Side-chain substitutions in a nanobody against a protease inhibitor I9 family protein

Target, a protease inhibitor I9 family protein from Bacillaceae: MPTIYVDPLITMNTNEEITLIIHFRTLPAHAAVAIAKSSGYSLSQEKAEQEVEASHLRFRRDVQRFLSEVGIPFKINHIYKTVFNGVSLSIQGNKIPVLLQSPEIAAIYANKEFKINPPYLQY

Starting nanobody, numbered sequentially along its chain: QVQLVESGGGSVQAGGSLRLSCVASGDTSSIKAMGWFRQAPGKEREGVAALLTETDVTYYADSVKGRFTVSLDNAKNTVYLQMNSLKPEDTALYYCAASRRRSSYGLREKDADYWGQGTQVTVSA

In silico complex, binder last:
């Protein structure tokens, strides 16, 4: 199973609601196009955008399966598709391990003094 | 844990066609990308075409786009490379490769976990 980066500032041993910034493994379209080109391939912006949309659909199915169907409350606050690909999501801290079963998740960060801090360095 | 076996290589005149096959066996459910690389004598190995197994999105090198088609038969765990309008510069040893990593940018050589032994394609004038 691929490793998920978990921001050490995240506290999971709590019933309190934690807001996470979740980065998906699927890259935003412009980054995918750039990396494909540097790897010797031709990838259109349109096809890359389709992969971004597909990643959000898969993530929605994951949270429905892992969270909604077992009665775990959550809220997707924002959807990000340009600087990074992912969501802002609120969930009880002690339910985060259940969320991390989604294979779409590459990294989670605490929503503290948030600026976009993309994980491009992880490539 | 995964074996890749290529077939379909051979000799053909310029303008001709060949179809390469690569059969995957073993833990094939772990494969997230498959594709083809080639290496001509005295040149670096280069990506030719790749596809993502979950979405069937395809990637092509500019030098083959419009002439080559990569496709997947999930029932047979087989990826194909249909090569049309072949040119002498397509002469190379063609390798199948596979990766366990999800990608939205194709298959990079450094990310390939499994490789076939290669099949020779020779295109004569």
């Amino acid at each position: 199973m691929p490793t998920i980066y978990v921001d050490p500032l995240i506290t999971m041993n709590t019933n309190e609601e934690i807001t996470l910034i979740i980065h998906f493994r699927t890259l935003p379209a412009h980054a995918a196009v750039a990396i494909a080109k540097s790897s010797g391939y031709s990838l259109s912006q349109e096809k890359a955008e389709q992969e971004v949309e597909a990643s959000h659909l898969r993530f929605r199915r994951d949270v429905q399966r892992f969270l909604s169907e077992v009665g775990i409350p959550f809220k997707i606050n924002h959807i990000y598709k340009t600087v990074f690909n992912g969501v802002s999501l609120s969930i009880q801290g002690n339910k985060i391990p259940v969320l991390l079963q989604s294979p779409e998740i590459a990294a989670i960060y605490a929503n503290k003094e948030f600026k976009i801090n993309p994980p491009y360095l992880q490539y | 844990q995964v074996q890749l076996v290529e077939s379909g290589g051979g000799s053909v005149q310029a303008g001709g066609s060949l179809r390469l096959s690569c059969v995957a066996s073993g833990d094939t459910s772990s494969i997230k990308a498959m594709g083809w690389f080639r290496q001509a004598p005295g040149k670096e190995r280069e990506g030719v075409a790749a596809l993502l197994t979950e979405t069937d999105v395809t990637y092509y090198a500019d030098s083959v786009k419009g002439r080559f088609t990569v496709s997947l038969d999930n029932a047979k765990n087989t990826v194909y490379l249909q090569m049309n309008s072949l040119k002498p510069e397509d002469t190379a040893l063609y390798y199948c490769a596979a990766s366990r990593r999800r990608s939205s940018y194709g298959l990079r050589e450094k990310d390939a976990d499994y490789w076939g032994q290669g099949t020779q394609v020779t295109v004569s004038a």

All structures and binding effects described here are computed predictions, and none is a measurement.

1. The S104→N mutant, altered in CDR3, is set against the starting design, and its predicted binding is superior. The starting nanobody has no reliable placement on the target. N104 now rests against target loop residues T26 and L27 and hydrogen-bonds to the L27 backbone, which suggests that the longer amide side chain provides an anchor. This mutant becomes the current lead.

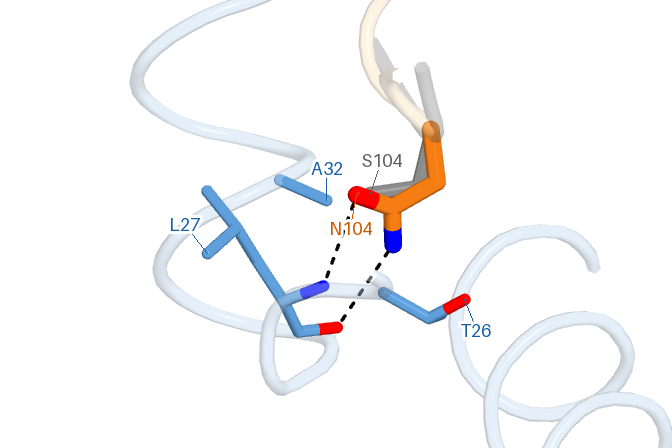
S104→N near target T26, L27 and A32, with the old side chain in gray, the new one in orange and target residues in blue. The close-ups each come from a single predicted structure, whose polar contacts are dashed; a bond that most other predictions lack is treated as absent in the text.

2. Predicted affinity after Y105→N in CDR3 stands far below that of the current lead. The tyrosine lies on a hydrophobic patch formed by target L27 and the helix residues A32, I35 and A36. With asparagine, the model no longer settles on a binding mode, probably because a small polar group covers this greasy surface poorly. Y105 stays.

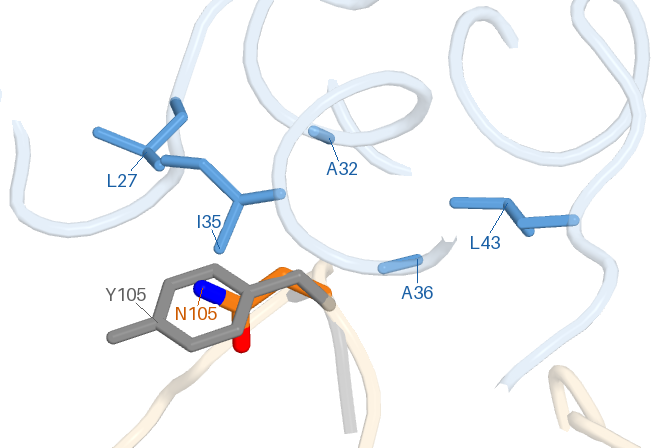
Y105→N with target L27, A32, I35, A36 and L43.

3. When introduced into CDR2, T58→V has little effect on modelled binding. T58 hydrogen-bonds to target K47 through its backbone, whereas V58 only grazes K47. Valine resembles threonine in shape, so the tie suggests that the hydroxyl matters little here. The current lead is unchanged.

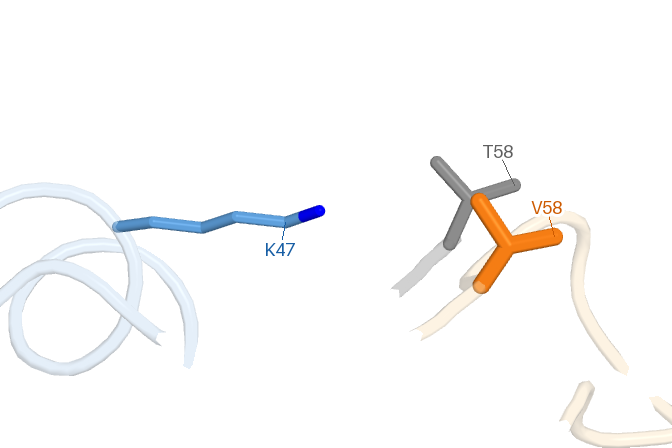
T58→V beside target K47.

4. According to the prediction, the CDR3 mutant carrying G106→N and R108→G binds far worse than the current lead. G106 brushes target Y41 and R108 leans on target I35, but the mutant cannot be placed with confidence. Removing one glycine and adding another could reshape the loop, although the two effects cannot be separated. Neither substitution is kept.

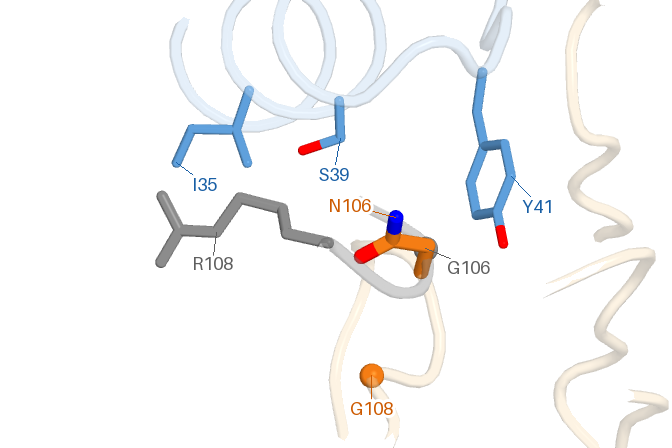
G106→N and R108→G with target I35, S39 and Y41.

5. The R108→Y mutant is compared with the current lead, and its computed binding is far inferior. Arginine's contact with target I35 gives way to an uncertain pose. A hydrophobic neighbor might seem to invite an aromatic ring, but a broad, rigid ring may not fit where a flexible chain does. R108 stays.

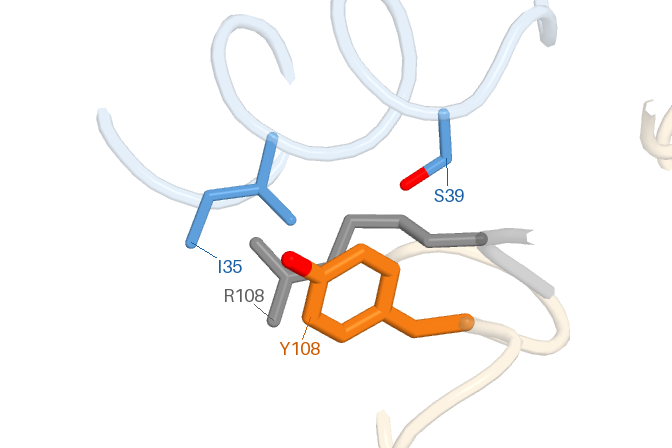
R108→Y near target I35 and S39.

6. Expected affinity after Y59→E in CDR2 falls below that of the current lead. Y59 sits against target loop residues Y41 and L43, while the glutamate mutant finds no dependable pose. A carboxylate is costly to strip of water and is probably a poor partner for these largely nonpolar side chains. Y59 is retained.

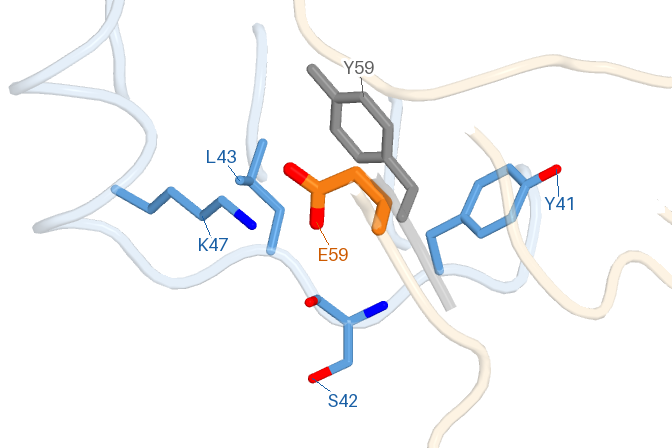
Y59→E with target Y41, S42, L43 and K47.

7. Placed in CDR3, R102→Y greatly improves predicted binding. The arginine contacts target P103, whereas the tyrosine lies against target R25 and T26 and hydrogen-bonds to T26. Binder E54 also gains a salt bridge with R25. A neutral ring with a polar tip plausibly suits the neighborhood of R25 better than another positive charge does. This mutant is the new current lead.

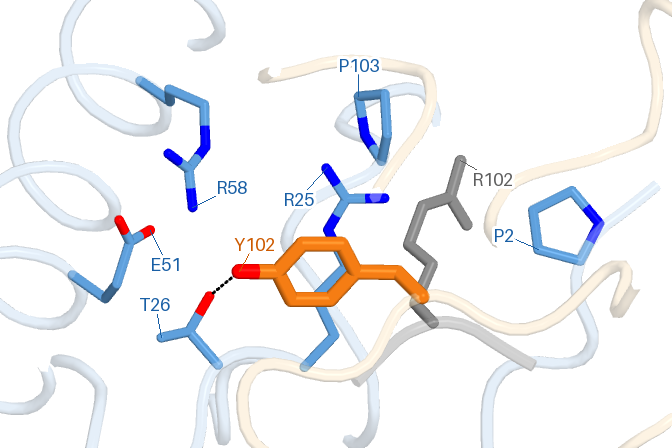
R102→Y among target P2, R25, T26, E51, R58 and P103.

8. The mutant with K32→Y in CDR1 and Y59→F is predicted to bind far worse than the current lead. Binder K32 has no consistent target contact, and Y32 just reaches target P103. F59 preserves the packing on target Y41 and L43.

Elsewhere, binder T55 and Y102 gain hydrogen bonds to target E51 and R58, respectively. However, binder A50 leaves target Y41, binder E54 loses its salt bridge, and binder D62 loses its hydrogen bond to target S42. The interface seems to shift, and this pair alone cannot show which substitution is responsible. Both are dropped.

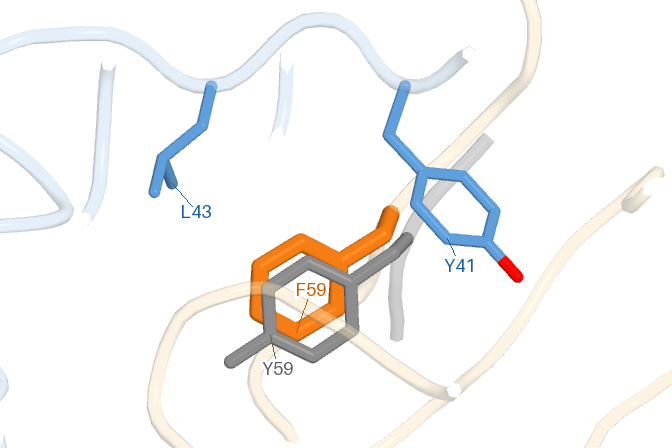
Y59→F against target Y41 and L43.

9. The single K32→Y mutant is set against the current lead, and its predicted binding is far inferior. Unlike the lysine, Y32 engages the target, touching M1 and P2 and hydrogen-bonding to the M1 backbone. Meanwhile, binder E54 loses its bridge to target R25, and binder Y102 no longer packs against target T26. In this background, new contacts at the target's N-terminus apparently come at the expense of more useful ones. The substitution is not kept.

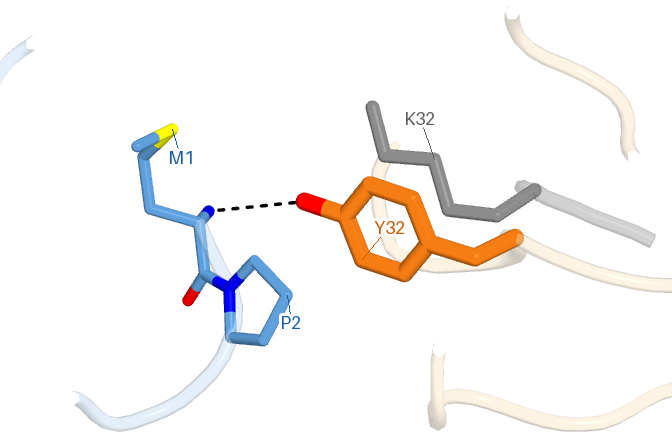
K32→Y beside target M1 and P2.

10. Computed affinity after A50→T in CDR2 together with Y102→I stands below that of the current lead. T50 makes slighter contact with target Y41 than alanine does. I102, which has no hydroxyl to offer, leaves target R25 and T26 for P103.

Binder D62 gains a backbone-to-backbone hydrogen bond with target G40 and contact with S42. Against that, the E54 salt bridge disappears, as does the packing of binder Y59 on target Y41 and binder N104 on target L27. Either substitution could contribute, and neither is carried forward.

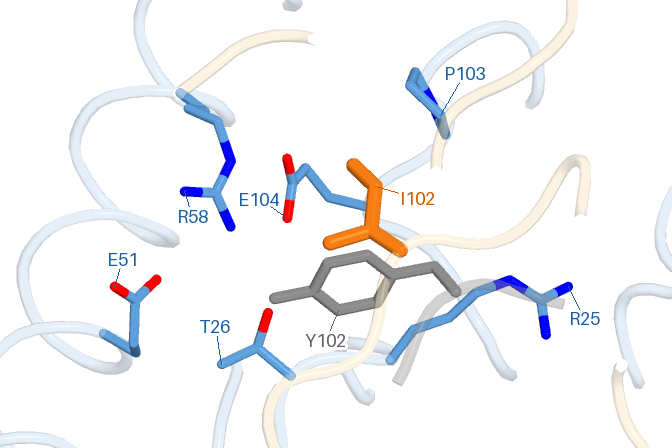
Y102→I with target R25, T26, E51, R58, P103 and E104.

11. Introduced together, K32→Y and R108→Q severely impair modelled binding. Y32 now lies against target P2 and R25. Q108 trades arginine's light contact with target I35 and S39 for a hydrogen bond to S39, and binder A50 loses target Y41. Since K32→Y alone already fares very poorly, this result says little about glutamine. The current lead stands.

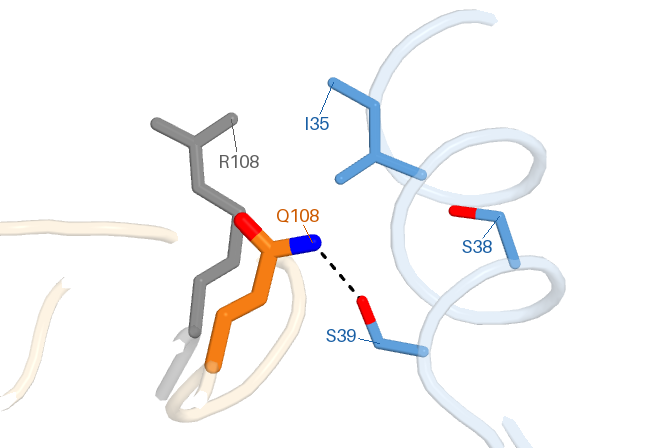
R108→Q near target I35, S38 and S39.

12. According to the prediction, the mutant with A33→L in CDR1 and Y59→F binds about as well as the current lead. Neither alanine nor leucine at binder position 33 contacts the target consistently, and F59 still covers target Y41 and L43. Binder Y102 gains contact with target E51, while binder A50 loses Y41. The ring at position 59 appears to matter more than its hydroxyl. The pair is not adopted.

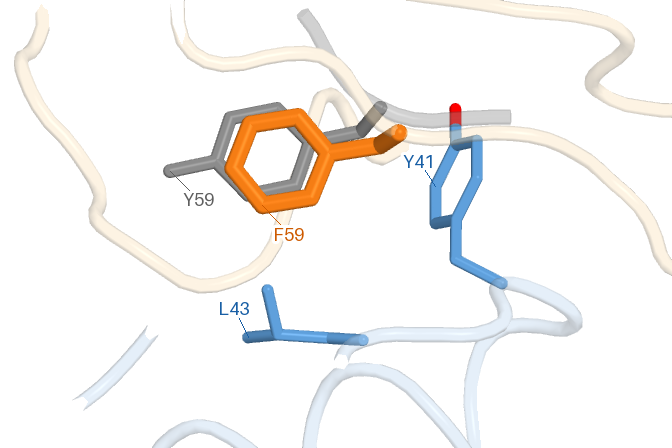
Y59→F with target Y41 and L43.

13. The mutant combining Y59→F and R108→Q is weighed against the current lead, and its expected binding is far inferior. F59 keeps its usual partners, Q108 again hydrogen-bonds to target S39, and binder T55 bonds to target E51. Yet binder A50, E54 and T58 lose their respective contacts with target Y41, R25 and K47. Because F59 is tolerated in mutant 12, suspicion falls on Q108, though it is never tested alone. Both are discarded.

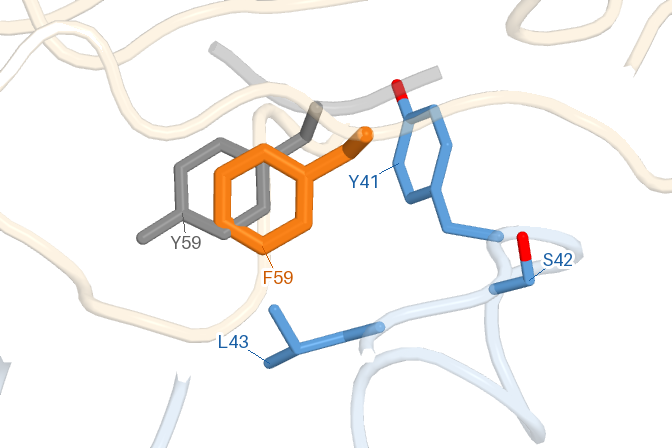
Y59→F beside target Y41, S42 and L43.

14. Predicted affinity after K32→Y with A33→L stands above that of the current lead. Where the original residues have no lasting target contact, Y32 only skims target R25 and L33 still makes none, so the contacts do not explain the gain. Comparison with mutant 9 shows that L33 changes the effect of Y32, perhaps by altering how CDR1 holds the ring. The double mutant becomes the current lead.

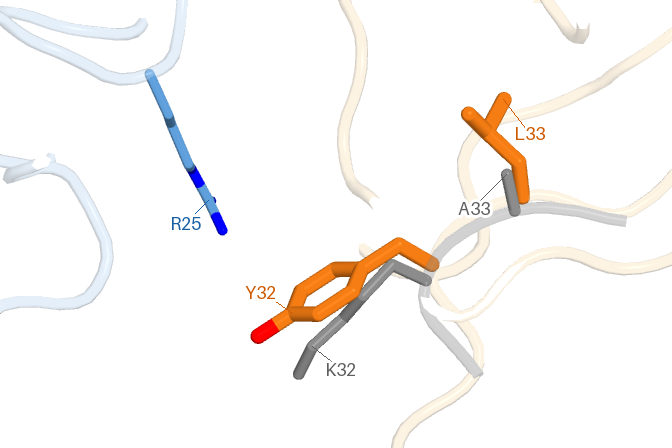
K32→Y and A33→L near target R25.

15. When introduced into this binder, R108→P leaves computed binding essentially unchanged. Arginine touches target I35 and S39 only lightly, and proline sits against S39. A positive charge is evidently dispensable in this background, and the position may be more sensitive to shape or loop conformation. The current lead keeps R108.

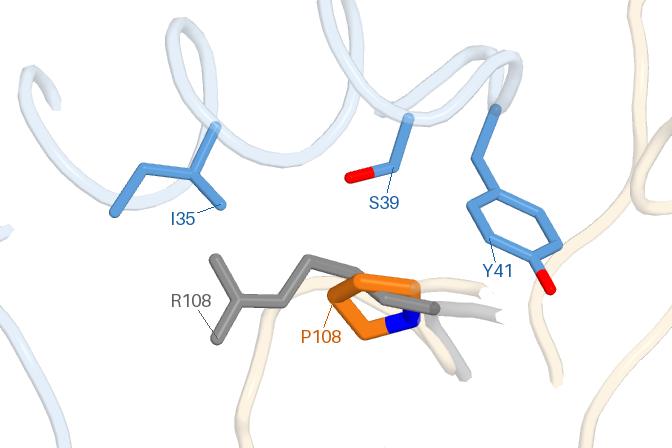
R108→P with target I35, S39 and Y41.

16. The mutant carrying Y102→R and Y105→A is predicted to bind far worse than the current lead. Y102 contacts target R25 and T26 and hydrogen-bonds to T26 and E51. R102 instead forms a salt bridge with target E104 but lies close to the like charge of target R58. A105 still meets target A32, I35 and A36 but loses L27. Both substitutions plausibly hurt, in unknown proportions, and both tyrosines stay.

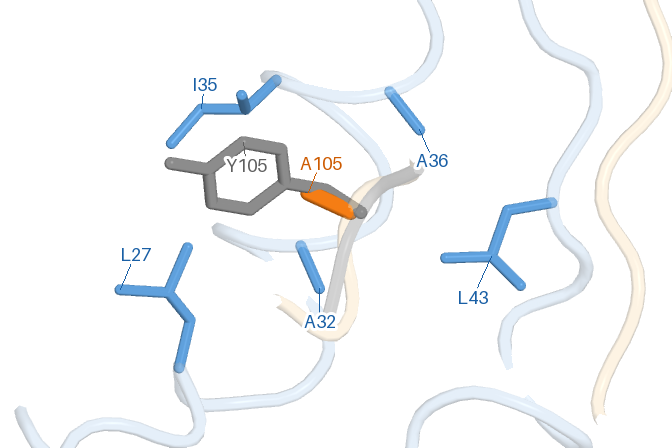
Y105→A over target L27, A32, I35, A36 and L43.

17. The mutant with T58→V and N104→H is set against the current lead, and its modelled binding is far inferior. In the current lead, T58 bonds through its backbone to target K47, and N104 nestles among target T26, L27 and E51 while bonding to the L27 backbone. The mutant has no well-defined pose. T58→V is neutral in an earlier background, so the likelier cause is histidine, whose ring may not fit asparagine's site. Neither is kept.

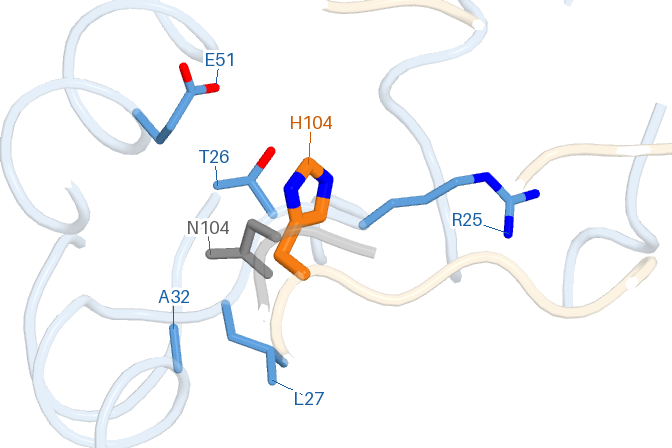
N104→H among target R25, T26, L27, A32 and E51.

The best design overall is mutant 14, which carries K32→Y, A33→L, R102→Y and S104→N. It has a confidently modelled interface and is predicted to bind far better than the starting nanobody.

Final sequence: QVQLVESGGGSVQAGGSLRLSCVASGDTSSIYLMGWFRQAPGKEREGVAALLTETDVTYYADSVKGRFTVSLDNAKNTVYLQMNSLKPEDTALYYCAASRRYSNYGLREKDADYWGQGTQVTVSA

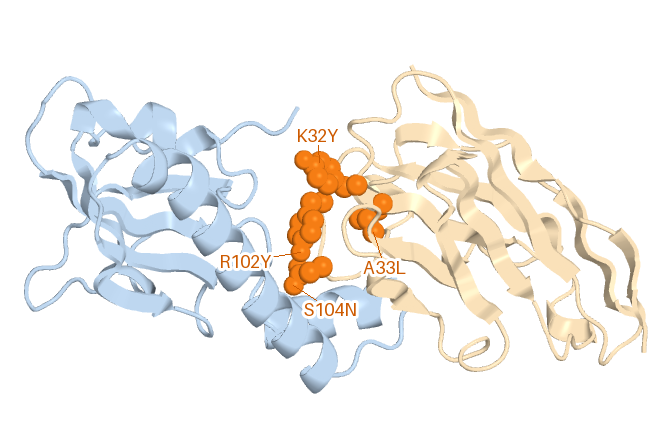
The whole final complex, with the target in pale blue, the binder in pale orange and side chains that differ from the start as orange spheres.

Against this target, the predictions favor a CDR3 that combines aromatic packing with well-placed hydrogen bonds. Binder position 102 does best with tyrosine, which meets target R25, T26 and E51. Position 104 favors a compact amide that reaches the target L27 backbone, and position 105 a large ring over target L27, A32, I35 and A36.

The target's Y41–L43 loop calls for an aromatic residue at binder position 59, supported by a small A50. Binder L107 hydrogen-bonds through its backbone to target Y41, framework residues Y60, D62 and K65 bond to target S42, and binder T58 bonds to target K47. Of these supporting residues, only A50 and T58 are varied here.

The predictions argue against a small polar residue at binder position 105, an acid at 59, arginine at 102 and probably histidine at 104. Position 108 accepts arginine or proline but disfavors tyrosine and probably glutamine. Tyrosine at binder position 32 is favored only alongside L33. Extra contacts are not enough if they displace existing ones, so the predictions favor substitutions that leave the rest of the interface intact.